A tyrosine on one of this methyltransferase's strands is the landmark of its binding site. The starting design, an 81-residue minibinder, lays a helix over that ring and pairs a strand alongside it.

Target: MLQTPNSGWIDDQFLDPPEQYWRIGPYLVEDETIEEVEKDVFIPFIHRPLSRYVNTLAANGLLVQRMEEPAPPAGFLARAEEYAAASTIPRLLYLRTVKV

Starting binder: GKYSLSPGIRVVLLGMLDVDLDNLNDDVIEESSRRLVDRANNTKSPRLIDFYDYFFESFDKFADDDDVVLIIIDLYFLRRR

A model of the two together, with the target as the first chain:
Amino acid sequence: MLQTPNSGWIDDQFLDPPEQYWRIGPYLVEDETIEEVEKDVFIPFIHRPLSRYVNTLAANGLLVQRMEEPAPPAGFLARAEEYAAASTIPRLLYLRTVKV
Amino acid sequence: GKYSLSPGIRVVLLGMLDVDLDNLNDDVIEESSRRLVDRANNTKSPRLIDFYDYFFESFDKFADDDDVVLIIIDLYFLRRR
């Protein structure tokens, strides 16, 4: 999610202190891209609006009971400078569902 | 393997191509849980290992019941531009 057409990291060097943020772009447009995240390692990235996920899950009897946006743990942040630089921006969305 | 799921816990990672959101039934959910664990245990990519470590560490804090289907959506996690 949030990998839309024209999405990407923005590094705003004109602010004091400088800020890094994610440009969402056209959020209502579904998109799929394939990126080479390492040599010969290709990962698909799929964007759908959040309502598409929640409503489709509900139509299949999976009702969202709880939602979490976990902060990156300290061990993850320590692995790369780029991870630590965006430590307050969510990377994962967890939906706890119950089948009805 | 390095990663596992507690018995009765089922997980679907949405945001990758191998799961059809429009056809999530019990068989698809069970297979998706097994495939996720298998992929996590067999990858040698350092960036994917970082992702799976983050995912499973956060997941353990969240998944405390046996009768729950956890749906997980990756947000731009692996993309750095």

The landmark is target Tyr94. Each variant is compared with the baseline, the best design so far. All structures and binding outcomes here are computed, and none has been tested experimentally.

## Variant 1: D50V+Y76L

Problem: Binder helix residue Asp50 forms a salt bridge with target Arg79 and a hydrogen bond with Tyr83. The binder's loop residue Tyr76 sits among target Trp9, Trp22 and Arg91, hydrogen bonding to Pro90's backbone. What does D50V+Y76L do?

Solution: It is predicted to weaken binding. Both replacements keep some packing but lose those polar bonds, a likely cost that cannot be divided between them.

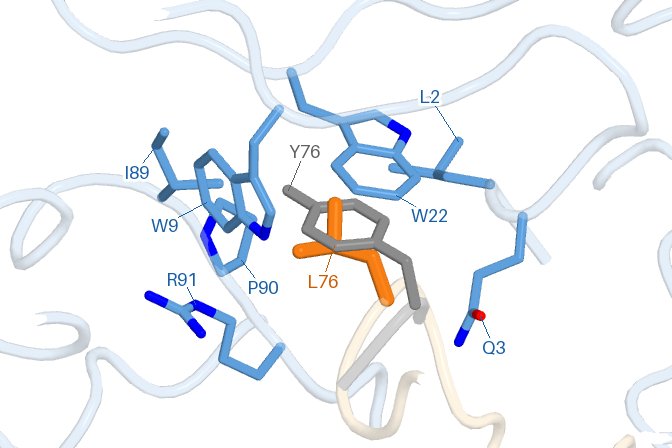
Y76L near target Trp9, Trp22, Pro90 and Arg91, with the old side chain gray, the new one orange and target residues blue. Throughout, dashed lines are the polar contacts of just the one model drawn; only those that persist from model to model count as bonds in the text.

## Variant 2: V68K+L75M

Problem: At opposite ends of the binder's pairing strand, Val68 touches target Arg96, and Leu75 nestles against Met1, Leu2 and Pro90 through Leu93. How does V68K+L75M fare?

Solution: Predicted affinity is higher, and this becomes the baseline. Lys68 reaches target Val98 as well, while Met75 keeps most of leucine's contacts. Longer, flexible chains may fit better, though either mutation could be responsible.

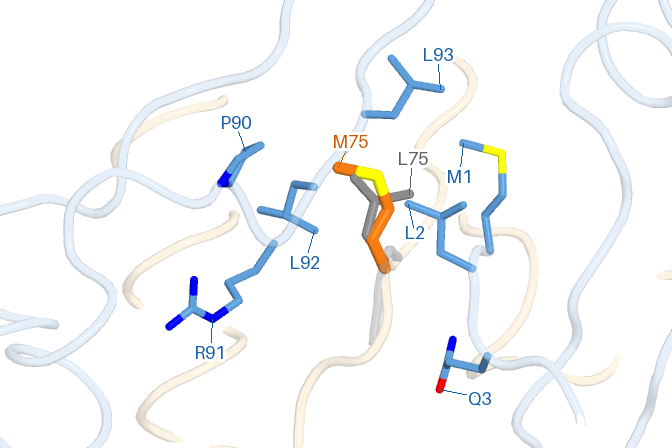
L75M beside target Met1, Pro90, Arg91 and Leu93.

## Variant 3: K68R

Problem: Binder Lys68 lies along target Arg96 and Val98. Does K68R matter?

Solution: Predicted binding holds about level, so lysine stays. Arginine adds a hydrogen bond to target Gln65 but brings its charge close to Arg96, and the effects may cancel.

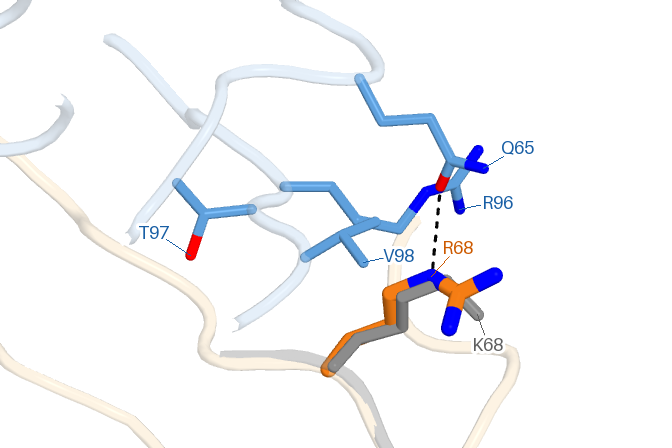
K68R with target Gln65, Arg96 and Val98.

## Variant 4: L78F

Problem: In the binder's tail loop, Leu78 rests against target Val37 and Phe45. What happens with L78F?

Solution: The mutation is computed to be favorable and joins the baseline. Phenylalanine has the same neighbors, so the contacts offer no clear explanation. A broader ring may cover this hydrophobic patch better.

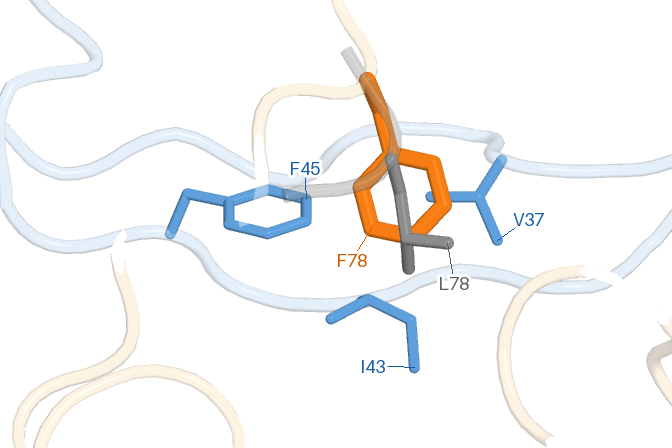
L78F near target Val37, Ile43 and Phe45.

## Variant 5: R47L

Problem: Binder helix residue Arg47 touches target Glu38 and forms a salt bridge with Glu82. What follows from R47L?

Solution: This variant is a poorer predicted binder. Leucine reaches target Val37, and its backbone bonds to Glu38, but the salt bridge disappears. These acidic surroundings probably suit a positive charge.

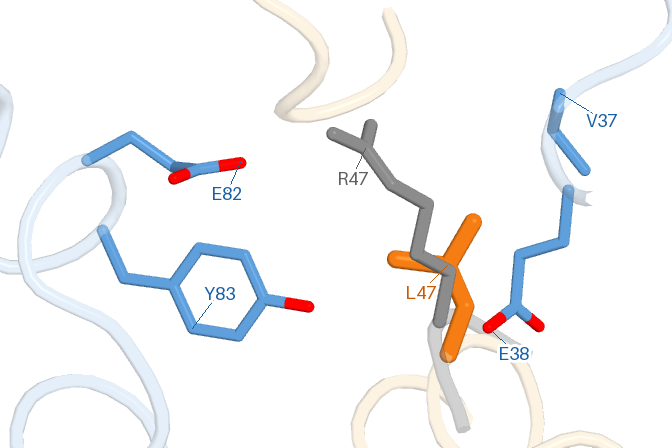
R47L among target Val37, Glu38 and Glu82.

## Variant 6: V69I

Problem: Binder strand residue Val69 touches target Leu62 and hydrogen bonds through its backbone to Thr97. Does V69I make a difference?

Solution: Predicted affinity is essentially unchanged, and valine stays. The Leu62 contact goes, but the bonds to Thr97 persist, suggesting that strand pairing matters most here.

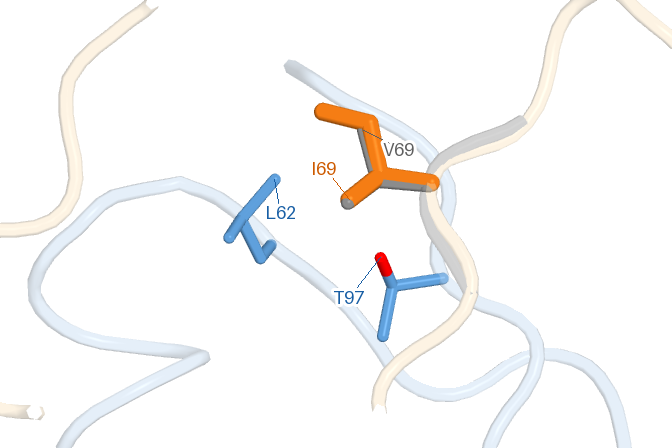
V69I beside target Leu62 and Thr97.

## Variant 7: I73V

Problem: Farther along that binder strand, Ile73 pairs with target Leu93 and leans against Tyr53. What does I73V do?

Solution: It is predicted to weaken binding. Valine keeps both partners and also touches target Met1, so its contacts do not explain the drop. The smaller side chain may fill the space less snugly.

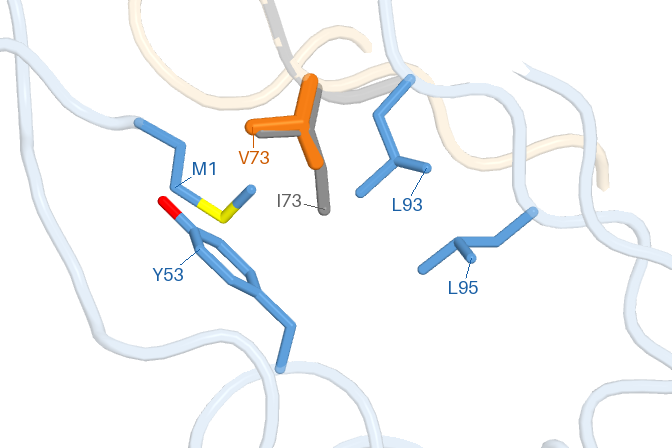
I73V with target Met1, Tyr53 and Leu93.

## Variant 8: K68F

Problem: Binder Lys68 now stretches across target Arg96, Thr97 and Val98. How does K68F compare?

Solution: Predicted affinity is lower. The ring touches only Arg96. Since lysine and arginine both reach Val98 and perform similarly, a long, flexible chain seems to suit this spot.

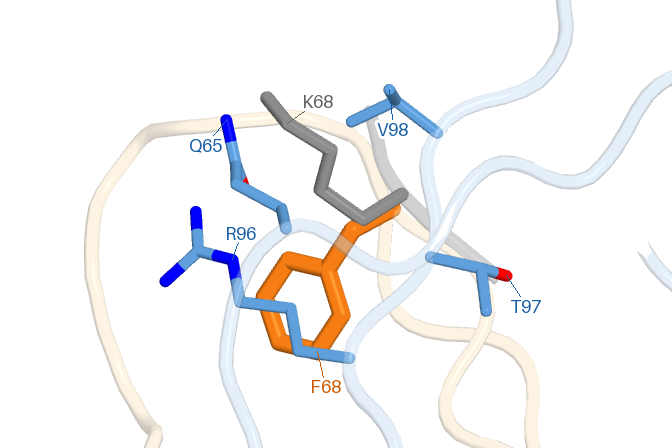
K68F near target Arg96, Thr97 and Val98.

## Variant 9: I72Q+Y76N

Problem: Binder strand residue Ile72 lies against target Tyr94. In this baseline, binder Tyr76 touches target Phe76 and Arg91 and hydrogen bonds to Tyr83. What comes of I72Q+Y76N?

Solution: The pair is computed to be strongly unfavorable. Gln72 still meets Tyr94, while Asn76 shifts toward target Trp9, Trp22 and Pro90. Putting polar amides against these largely hydrophobic surfaces is probably costly, though neither mutation is isolated.

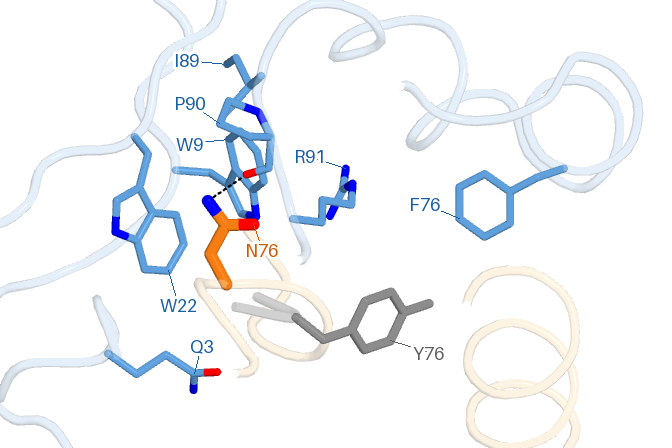
Y76N amid target Trp9, Trp22, Phe76, Pro90 and Arg91.

## Variant 10: R80D

Problem: Near the binder's C-terminus, Arg80 forms a salt bridge with target Glu82. What is the effect of R80D?

Solution: The reversal is predicted to weaken binding. Asp80 puts a negative charge near Glu82, likely turning attraction into repulsion.

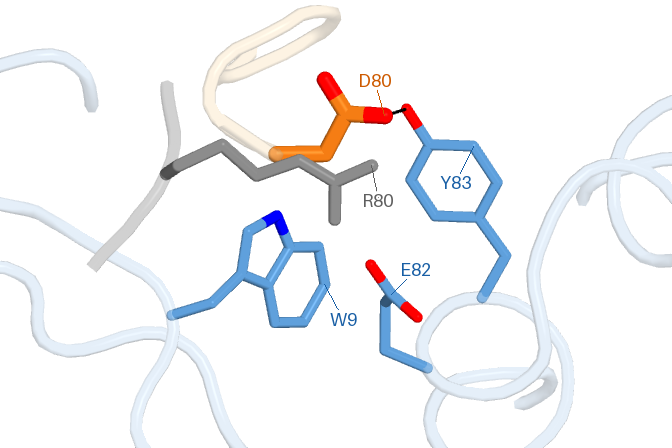
R80D near target Glu82 and Tyr83, with the old binder laid onto the new pose.

## Variant 11: I72W

Problem: Binder Ile72 touches just target Tyr94. How does the much larger side chain of I72W fare?

Solution: Predicted binding is about the same, and isoleucine stays. Tryptophan also reaches target Pro70 and Leu92, but the binder's helix loses contacts with Pro70 and Tyr94, perhaps offsetting the gain.

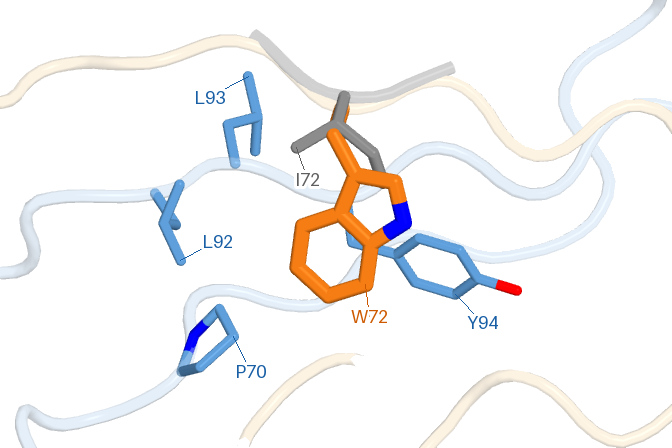
I72W beside target Pro70, Leu92 and Tyr94.

## Variant 12: S45R+F55Y

Problem: Binder loop residue Ser45 hydrogen bonds to target Glu38 and touches Val41. In the binder's helix, Phe55 contacts target Leu92, and its backbone bonds to Tyr94. What does S45R+F55Y do?

Solution: Predicted affinity is far lower. Arg45 gains a salt bridge to Glu38 and Tyr55 keeps phenylalanine's contacts, so neither shows an obvious fault. Nearby, binder Phe51 loses target Leu92 and Tyr54 loses Pro70, hinting at disturbed helix packing.

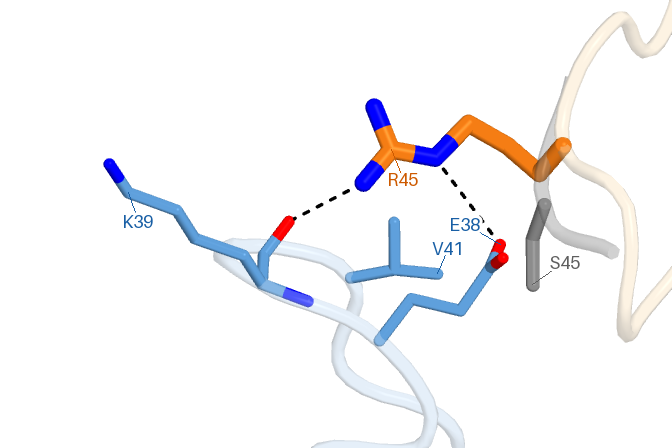
S45R with target Glu38, Lys39 and Val41.

## Variant 13: K61E+D64S

Problem: Binder helix residue Lys61 has no lasting target contact, while Asp64, in the following loop, forms a salt bridge with target Arg96. Does K61E+D64S matter?

Solution: The pair is computed to be roughly neutral and is not kept. Neither new residue steadily touches the target. The lost salt bridge may be worth little, unless Glu61 compensates from a distance.

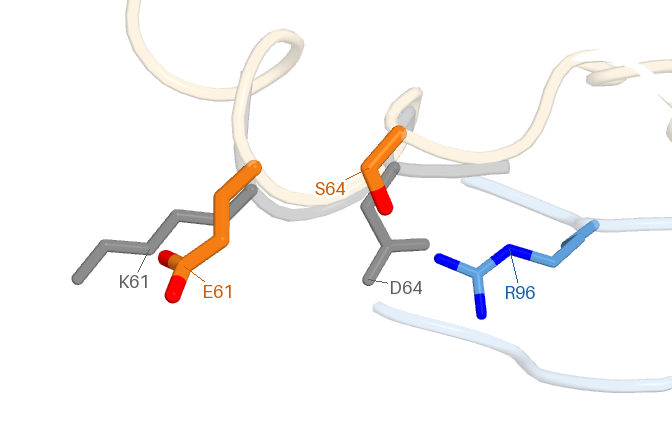
D64S and K61E, shown with target Arg96.

## Variant 14: F55Y

Problem: Binder Phe55 sits against target Leu92 and bonds through its backbone to Tyr94. What does F55Y do alone?

Solution: It gives a poorer predicted binder. Its own contacts persist, but binder Phe51 again loses target Leu92, so the hydroxyl may unsettle this hydrophobic cluster. The drop is smaller than with S45R+F55Y, suggesting S45R adds a penalty in that pair.

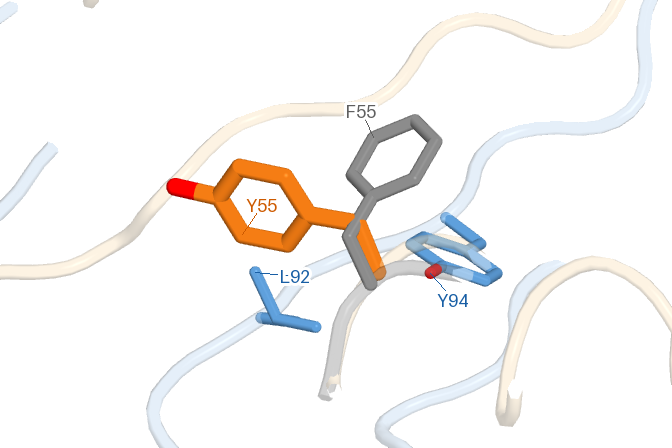
F55Y beside target Leu92 and Tyr94.

## Variant 15: F55M+L70Y

Problem: Binder Phe55 contacts target Leu92 and Tyr94, and binder strand residue Leu70 touches target Arg96. How does F55M+L70Y fare?

Solution: It is predicted to strengthen binding and becomes the baseline. Both positions keep their partners, while a distant binder loop gains contacts with target Phe45, Ile46 and Asn60. Methionine may settle more easily, or tyrosine may stack against the arginine, but their contributions cannot be separated.

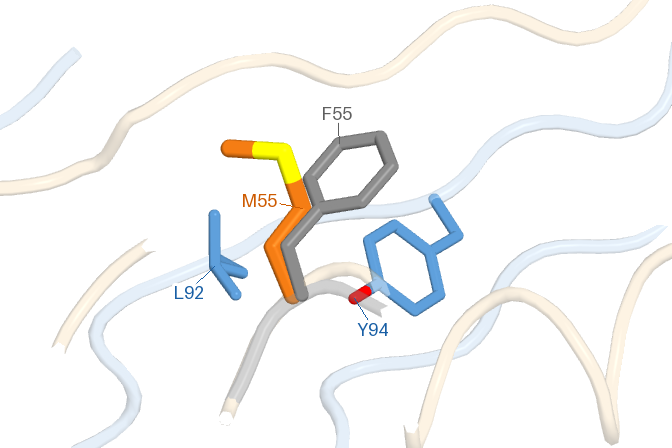
F55M next to target Leu92 and Tyr94.

## Variant 16: M16E+I72L

Problem: Binder loop residue Met16 lies over target Ile43 and Phe45, and binder Ile72 meets target Tyr94. What happens with M16E+I72L?

Solution: The combination is computed to be unfavorable. Leu72 retains Tyr94, but Glu16 leaves its hydrophobic patch and only grazes target Pro44. The new charge is the likelier cause, although it is not tested alone.

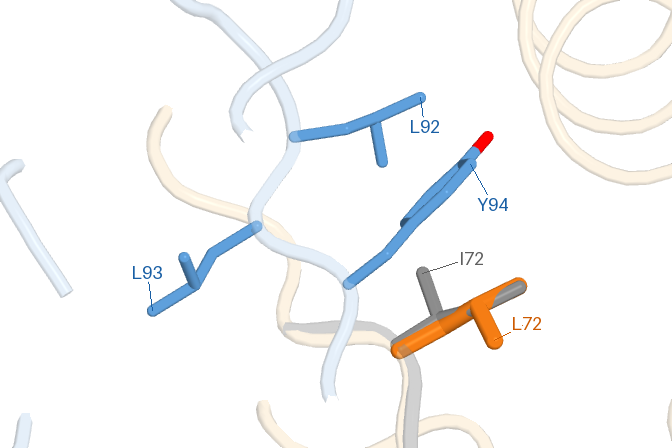
I72L with target Leu92, Leu93 and Tyr94.

## Variant 17: F78Y

Problem: In the current baseline, binder Phe78 only brushes target Trp22 and Arg91. Does F78Y change anything?

Solution: Predicted affinity hardly moves, and phenylalanine stays. Tyrosine merely skims Arg91, probably leaving its hydroxyl little to do.

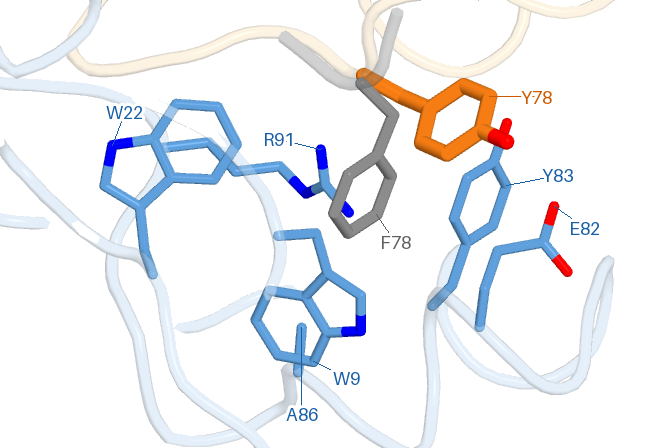
F78Y near target Trp22 and Arg91.

## The resulting design

The best design is variant 15, carrying F55M+V68K+L70Y+L75M+L78F. It is a far better predicted binder than the start, and its interface is modelled with confidence.

Final binder: GKYSLSPGIRVVLLGMLDVDLDNLNDDVIEESSRRLVDRANNTKSPRLIDFYDYMFESFDKFADDDDKVYIIIDMYFFRRR

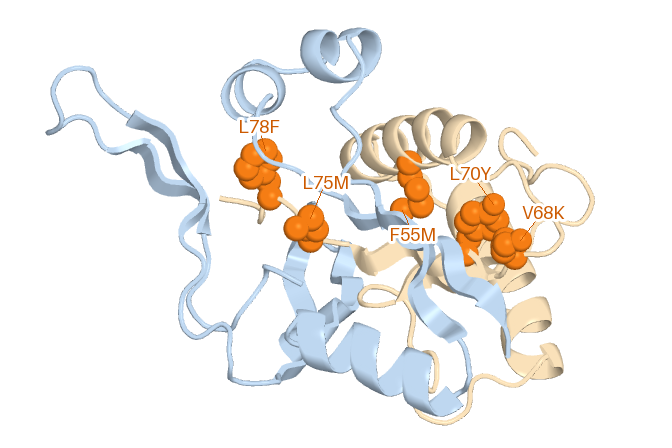
The final complex, with the target pale blue, the binder pale orange and side chains that differ from the start as orange spheres.

## What this target wants

The predictions favor a binder strand, positions 69 to 75, paired with target Arg91 through Thr97 and lined with hydrophobic side chains. Isoleucine beats valine at 73, while 69 accepts either, and 72 tolerates tryptophan. Position 68 prefers lysine or arginine to phenylalanine. Met55, Tyr70 and Met75 belong to favorable pairs, without individual proof.

In the binder's helix, Phe51, Tyr54, Met55, Phe59 and Phe62 cover the surface around target Leu92 and Tyr94, while Asp50 and Asp53 meet target Arg79. In its loops, the models favor keeping hydrophobic Met16 and aromatic Tyr76, on evidence from paired mutations, and an aromatic ring at 78, despite its marginal final contacts. Arginine is preferred at 47 and 80, though their salt bridges to target Glu82 are absent from the final model.

The predictions argue against tyrosine at 55, an acid near target Glu82, and probably polar replacements on hydrophobic patches. Extra contacts alone do not guarantee higher predicted affinity.